Mutations in a minibinder against SecB

The target is the preprotein translocase subunit SecB from Companilactobacillus: MKLNGYSIKDLEYTKEKNRLEKYDSGFQYSPSVGVDFKENKSIVTLKISLKDGSSRFGVKLVIQGQFDISESLSKSGEDAIAEAMFVNGTAILFPYARSVISMITGLDSSSTVLLPTINTTELWENYSDKSKNNGK

The starting design is an 80-residue minibinder: SPQFPPGMSKKESLSLIGFTVRMISRVGKEDRREARRMAMNLRPILNQFEADNDLSDPEVQAMFDEVEAELSALEAELNQ

Predicted structure:
Amino acid sequence: MKLNGYSIKDLEYTKEKNRLEKYDSGFQYSPSVGVDFKENKSIVTLKISLKDGSSRFGVKLVIQGQFDISESLSKSGEDAIAEAMFVNGTAILFPYARSVISMITGLDSSSTVLLPTINTTELWENYSDKSKNNGK
Amino acid sequence: SPQFPPGMSKKESLSLIGFTVRMISRVGKEDRREARRMAMNLRPILNQFEADNDLSDPEVQAMFDEVEAELSALEAELNQ
Repeated sequence: MKLNGYSIKDLEYTKEKNRLEKYDSGFQYSPSVGVDFKENKSIVTLKISLKDGSSRFGVKLVIQGQFDISESLSKSGEDAIAEAMFVNGTAILFPYARSVISMITGLDSSSTVLLPTINTTELWENYSDKSKNNGK
Repeated sequence: SPQFPPGMSKKESLSLIGFTVRMISRVGKEDRREARRMAMNLRPILNQFEADNDLSDPEVQAMFDEVEAELSALEAELNQ
């Protein structure tokens, strides 16, 4: 797979107490994928929310990457393609999201935040199960 | 100082700076001093982008002009 470009779709930074109350605690992220099996293209969207209790600020970021699906991957089944885009596409996008968060928090010299390591394989298993069963 | 991720295109960099200007404007509605500090820290990032990049592509130049105008307007508002 090849990343052709990426874009920021939304960005928020706040220290305001009432807005911070609407944030979930800690670091949250939610990837999603769309695949065009005819054109062998994919869009991977990564939504991030971070509330830093020690610095009392919150960041929300939506970042989206456009991917070409390689010829070899395109010969896989649709589930295998979707898994590869979700797992590997998120892994490719996450360093960019980390850098954006670092830049934004660095504008406020009192806080700089590095996003934690993620396990995209485990997240794919949960995501695909919910898409098939929608069970809680 | 903050830096863009490796491999970010000129258009992607300008789009990120534009979102950052609009984000700082929203911060300013609730904390003017904080927004002023963040805008002061963003200004050299945009200046360095201009110094380091060829803007001869008309679409890139148009995006740069828009981001520069937005940041200048924000700076003017915050320093009143």

The site on SecB combines a strand running from G5 to Y13, the nearby charged residues K15, E16 and R19, and a largely nonpolar helical face from Y96 to D108. The binder meets it with an N-terminal loop and the first two of its three helices. All structures here are computed, so read every effect on binding as a prediction, not a measurement. Each trial makes one mutation in the best design so far and is judged against that design.

Trial 1. What does the charge reversal E12R do in the binder's first helix? Prediction: The variant is predicted to bind far more weakly, so E12 stays. The glutamate rests against target Y6, whereas the arginine variant cannot be placed reliably on the target. A longer, positive side chain may be a poor fit here.

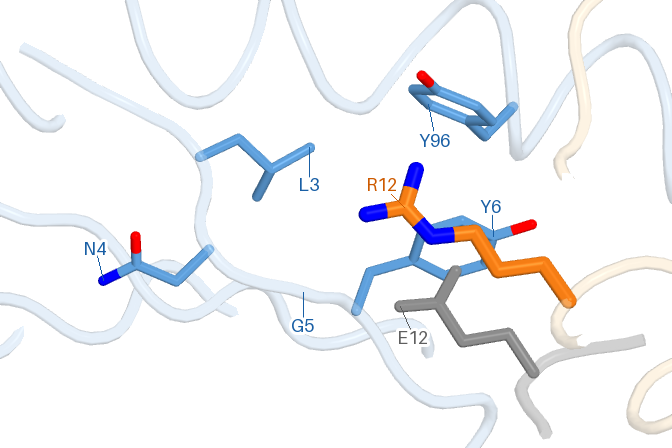
Close-up of E12R, with the old side chain gray, the new one orange and target residues, including G5, Y6 and Y96, blue. Only one of the repeated predictions is pictured each time, with dashes for its possible hydrogen bonds; the discussion ignores those that don't recur across predictions.

Trial 2. How does R26V, further along the first helix, fare? Prediction: It underperforms badly in silico and is dropped. Arginine donates a hydrogen bond to the backbone of target L11, while the short, branched valine makes no lasting contact. This trial alone cannot separate the cost of losing arginine from that of introducing valine.

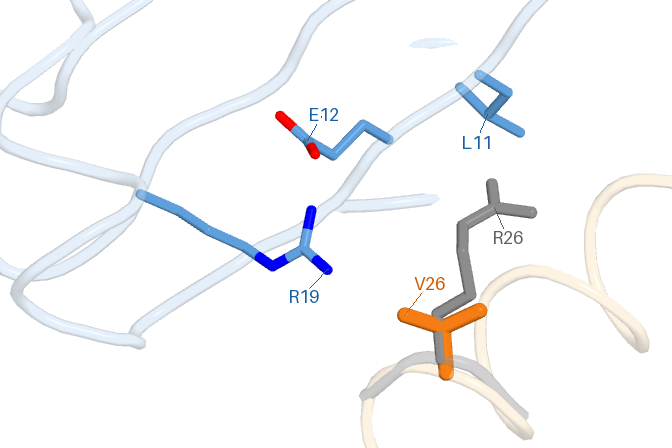
R26V beside target L11, E12 and R19.

Trial 3. What follows from P6S in the binder's N-terminal loop? Prediction: The mutation is predicted to be tolerated, without benefit, and P6 stays. Both the rigid proline and the polar serine only graze target Y96. Elsewhere, binder E30 gains a hydrogen bond to target T14, and binder P2 loses contact with target M103.

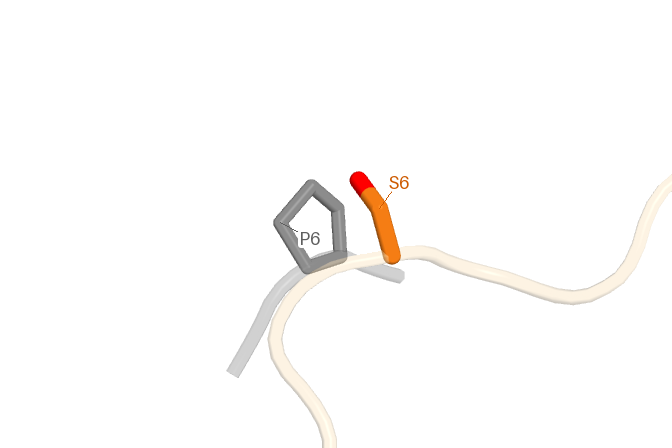
P6S, with no target residue near enough to draw.

Trial 4. How does the design respond to L42R in its second helix? Prediction: The change is predicted to be severely damaging and is discarded. Leucine lies against target L107, and with arginine no dependable bound arrangement emerges. A charge is probably unwelcome beside this nonpolar part of the target helix.

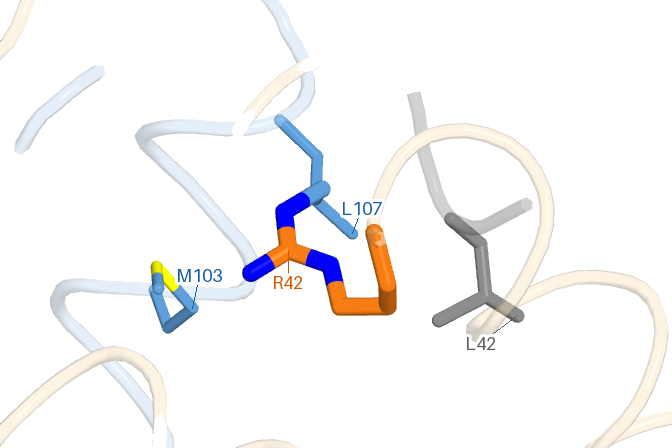
L42R near target M103 and L107.

Trial 5. What happens when R26Y puts an aromatic ring on the first helix? Prediction: This design is predicted to bind much more weakly, and R26 remains. Tyrosine gives up the hydrogen bond to the target L11 backbone and only brushes target R19. Binder V27 also parts from target Y13, suggesting that the ring disturbs the surrounding fit.

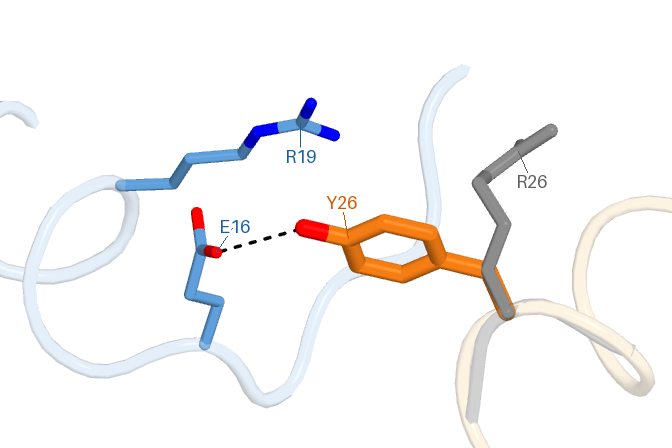
R26Y with target E16 and R19, the old binder overlaid on the new pose.

Trial 6. What is the effect of P2M, near the binder's N terminus? Prediction: It performs about equally in silico, so P2 is retained. Proline sits against target M103 and G106, while the flexible methionine finds no stable partner. Those proline contacts appear to be dispensable.

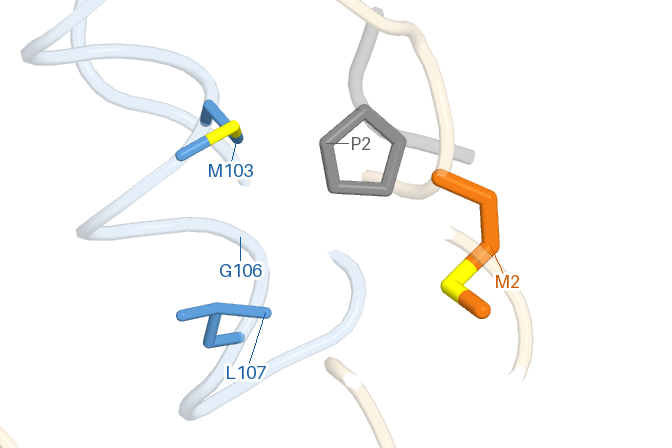
P2M alongside target M103, G106 and L107.

Trial 7. How does R26G, which removes a first-helix side chain, compare? Prediction: It is predicted to be tolerated, though it is not carried forward. Glycine loses the hydrogen bond to target L11 and makes no steady contact of its own. Loss of that bond therefore cannot by itself explain the valine and tyrosine results, which may instead reflect awkward branched or aromatic bulk.

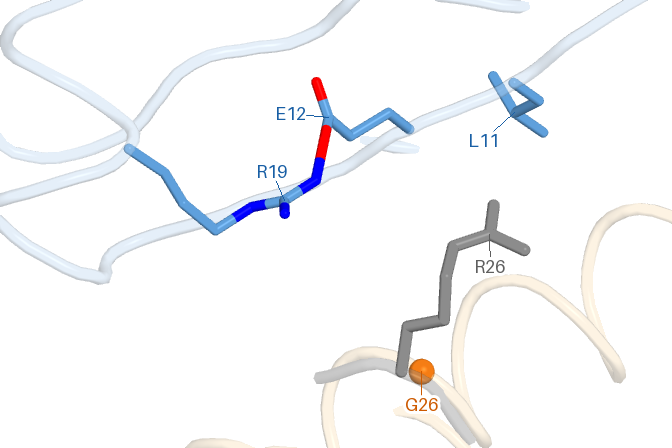
R26G beside target L11, E12 and R19.

Trial 8. What does M38S do in the second helix? Prediction: It underperforms by a wide margin in silico, and M38 stays. Methionine spans target Y13 and L107, linking the strand and helix of the site, whereas the serine variant has no trustworthy docked position. A small polar group probably cannot fill that nonpolar space.

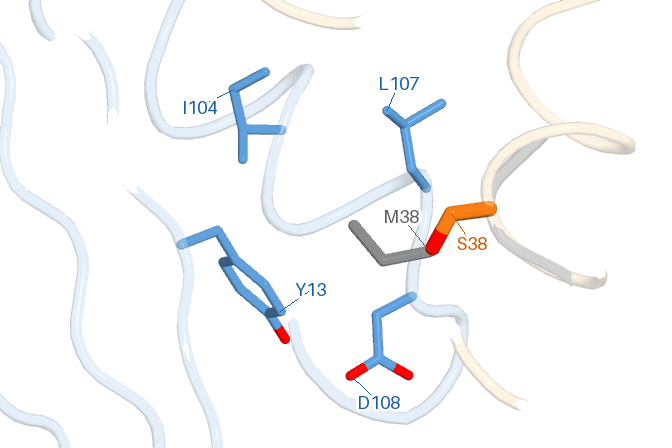
M38S overlaid on the earlier design's pose, with target Y13, I104, L107 and D108.

Trial 9. How does the charge reversal E34R in the second helix turn out? Prediction: The variant is predicted to bind more tightly and becomes the best design so far. Glutamate forms a salt bridge with target K15 but lies near the negative target D108. Arginine reverses this, pairing with D108 while lying against the positive K15. Binder M38 also gains contact with D108, and binder R37 is no longer close to K15, which may tip the balance.

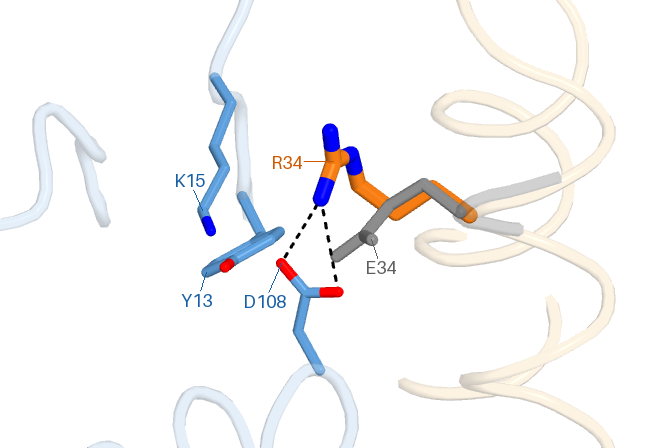
E34R with target Y13, K15 and D108.

Trial 10. With R34 in place, what comes of L42H in the second helix? Prediction: It is predicted to bind more weakly and is set aside. Leucine now only skims target L107, and histidine makes fuller contact with it. As with arginine, the likely problem is polarity beside a nonpolar surface.

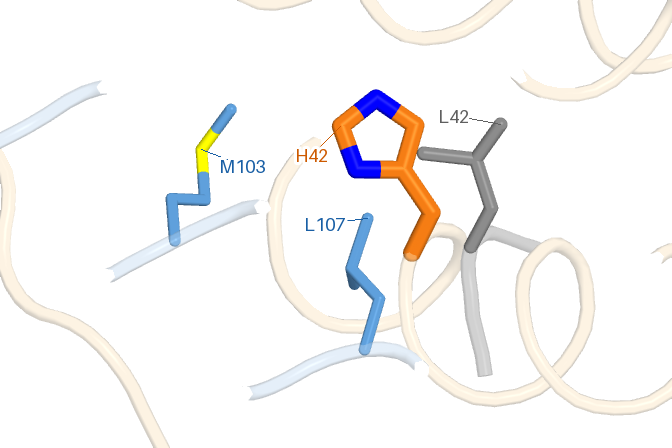
L42H near target M103 and L107.

Trial 11. How does E12V in the first helix fare? Prediction: The mutation is predicted to be highly damaging, so E12 is kept. In the best design so far, glutamate both touches target Y6 and hydrogen-bonds to its backbone; valine keeps only the touch. Binder P5 and V27 also lose their respective contacts with target V100 and Y13. Neither valine nor arginine has a side chain that accepts hydrogen bonds, which could explain both results.

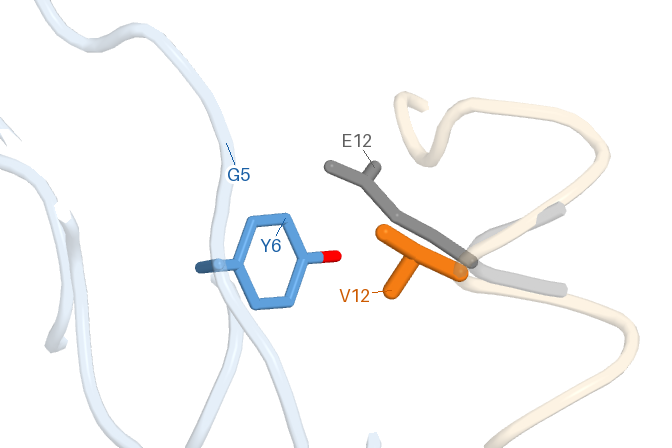
E12V next to target G5 and Y6.

Trial 12. What happens when F19A takes a ring off the first helix? Prediction: The variant is predicted to bind about as tightly and is not adopted. Phenylalanine covers target I8 and K9, while alanine reaches only I8. The large ring seems to bring little net benefit on this strand.

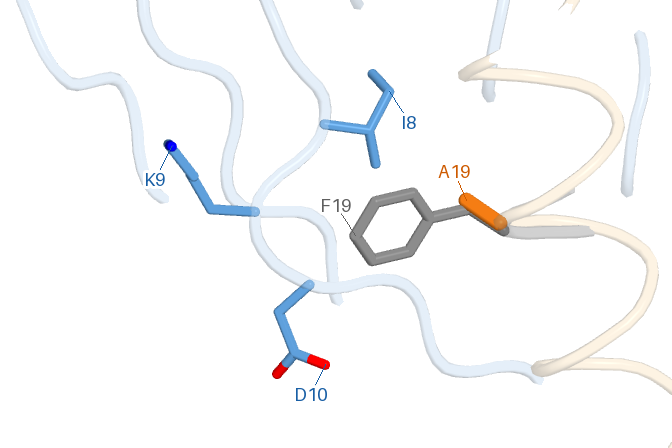
F19A with target I8, K9 and D10.

Trial 13. What is the effect of I24V, also in the first helix? Prediction: It underperforms in silico, and I24 stays. Isoleucine just reaches target L107, whereas valine, one carbon smaller, has no steady contact. Binder M8 meanwhile gains a contact with target Y96. These small shifts do not clearly explain the decline.

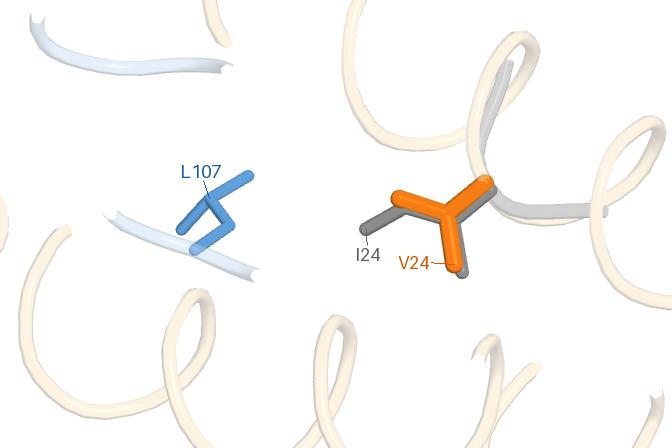
I24V near target L107.

Trial 14. How does F4L in the N-terminal loop compare? Prediction: It is predicted to be advantageous and joins E34R in the best design so far. The aromatic phenylalanine and the smaller aliphatic leucine both make only glancing contact with target M103, so the contacts leave the gain unexplained.

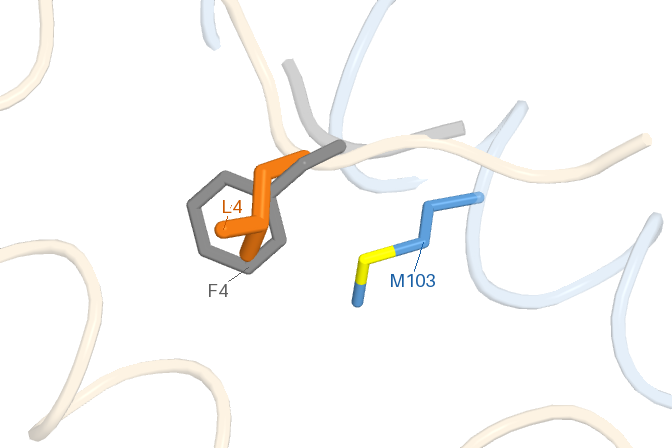
F4L beside target M103.

Trial 15. What does E30A do at the end of the first helix? Prediction: It is predicted to be tolerated, leaving the best design so far unchanged. Glutamate hydrogen-bonds to target T14 and forms a salt bridge with target R19, but also lies against the negative target E16. Alanine keeps only the contact with E16, so relief of repulsion may offset the lost attractions.

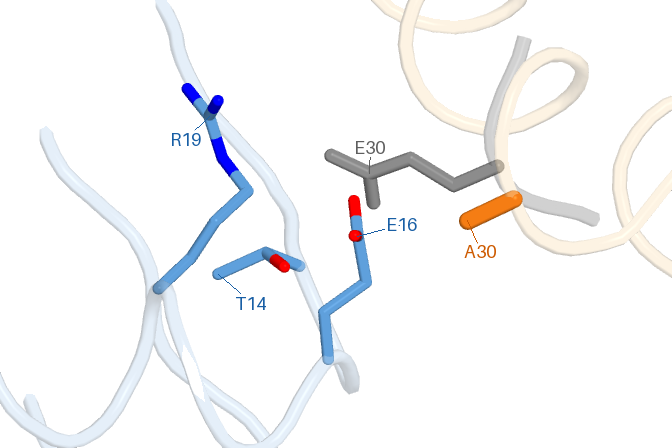
E30A with target T14, E16 and R19.

Trial 16. What follows from M23Y in the first helix? Prediction: The variant is predicted to bind far more weakly and is dropped. Methionine nestles among target L11, E12, Y13 and I104. Tyrosine keeps L11 and I104 and hydrogen-bonds to the Y13 backbone, but loses the other packing. Binder F19 shifts from target K9 to L11, while binder T20 and M38 lose target I104 and Y13, respectively. The rigid ring probably unsettles a space that suits a flexible chain.

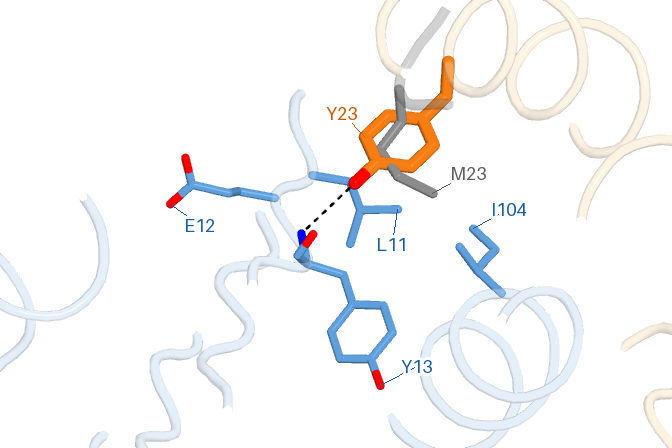
M23Y among target L11, E12, Y13 and I104.

Trial 17. How does the design respond to E68D in its third helix? Prediction: It comes out about level in silico, and E68 is retained. The mutation shortens the side chain while preserving its charge, and neither residue has a lasting contact with the target.

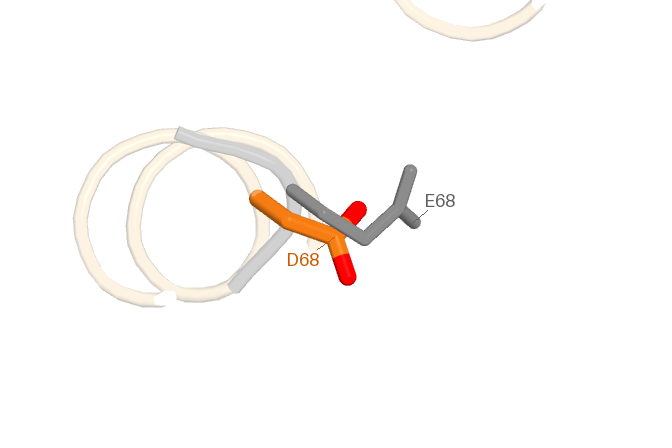
E68D, with no target residue close enough to show.

Trial 18. What comes of F19L in the first helix? Prediction: It outperforms the best design so far in silico and is carried forward. Leucine keeps the contact with target I8 but not K9, and binder T20 loses contact with target I104. Since alanine merely matches phenylalanine, a medium-sized aliphatic group may fit I8 best, although the contacts alone do not establish this.

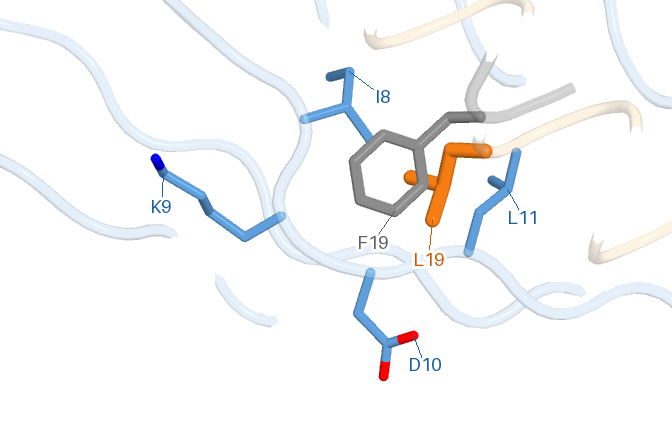
F19L with target I8, K9, D10 and L11.

The best design overall carries F4L, F19L and E34R and is predicted to bind far more tightly than the start: SPQLPPGMSKKESLSLIGLTVRMISRVGKEDRRRARRMAMNLRPILNQFEADNDLSDPEVQAMFDEVEAELSALEAELNQ

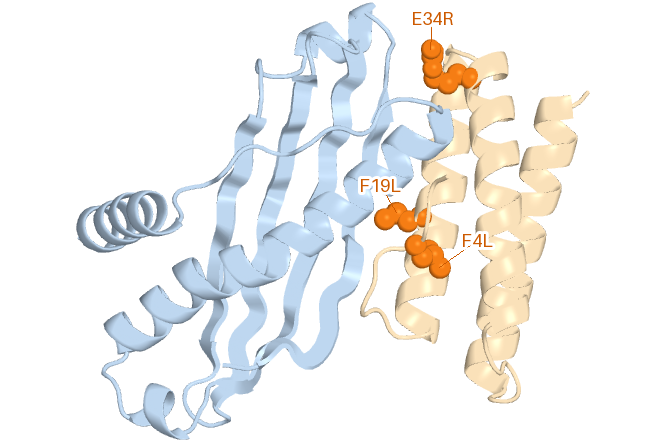
The whole final complex, with the target pale blue, the binder pale orange and the side chains changed by F4L, F19L and E34R as orange spheres.

Against this target, the predictions favor flexible nonpolar side chains that span the strand and helix. Binder M23 reaches target L11, Y13 and I104, and binder M38 joins target Y13 to L107. Around them, the preferred binder residues are leucine at 19 against target I8, arginine at 34 paired with target D108, and leucine at 4. The predictions also favor keeping binder E12, I24 and L42, even though none makes a firm target contact in the final model.

The changes to avoid in the binder, according to these predictions, are tyrosine at 23, a small polar residue at 38, polar or charged residues at 42, arginine or valine at 12, and valine at 24. Position 26 accepts arginine or glycine but disfavors valine and tyrosine. Positions 2, 6, 30 and 68 each tolerate the one substitution tried and appear to leave more freedom.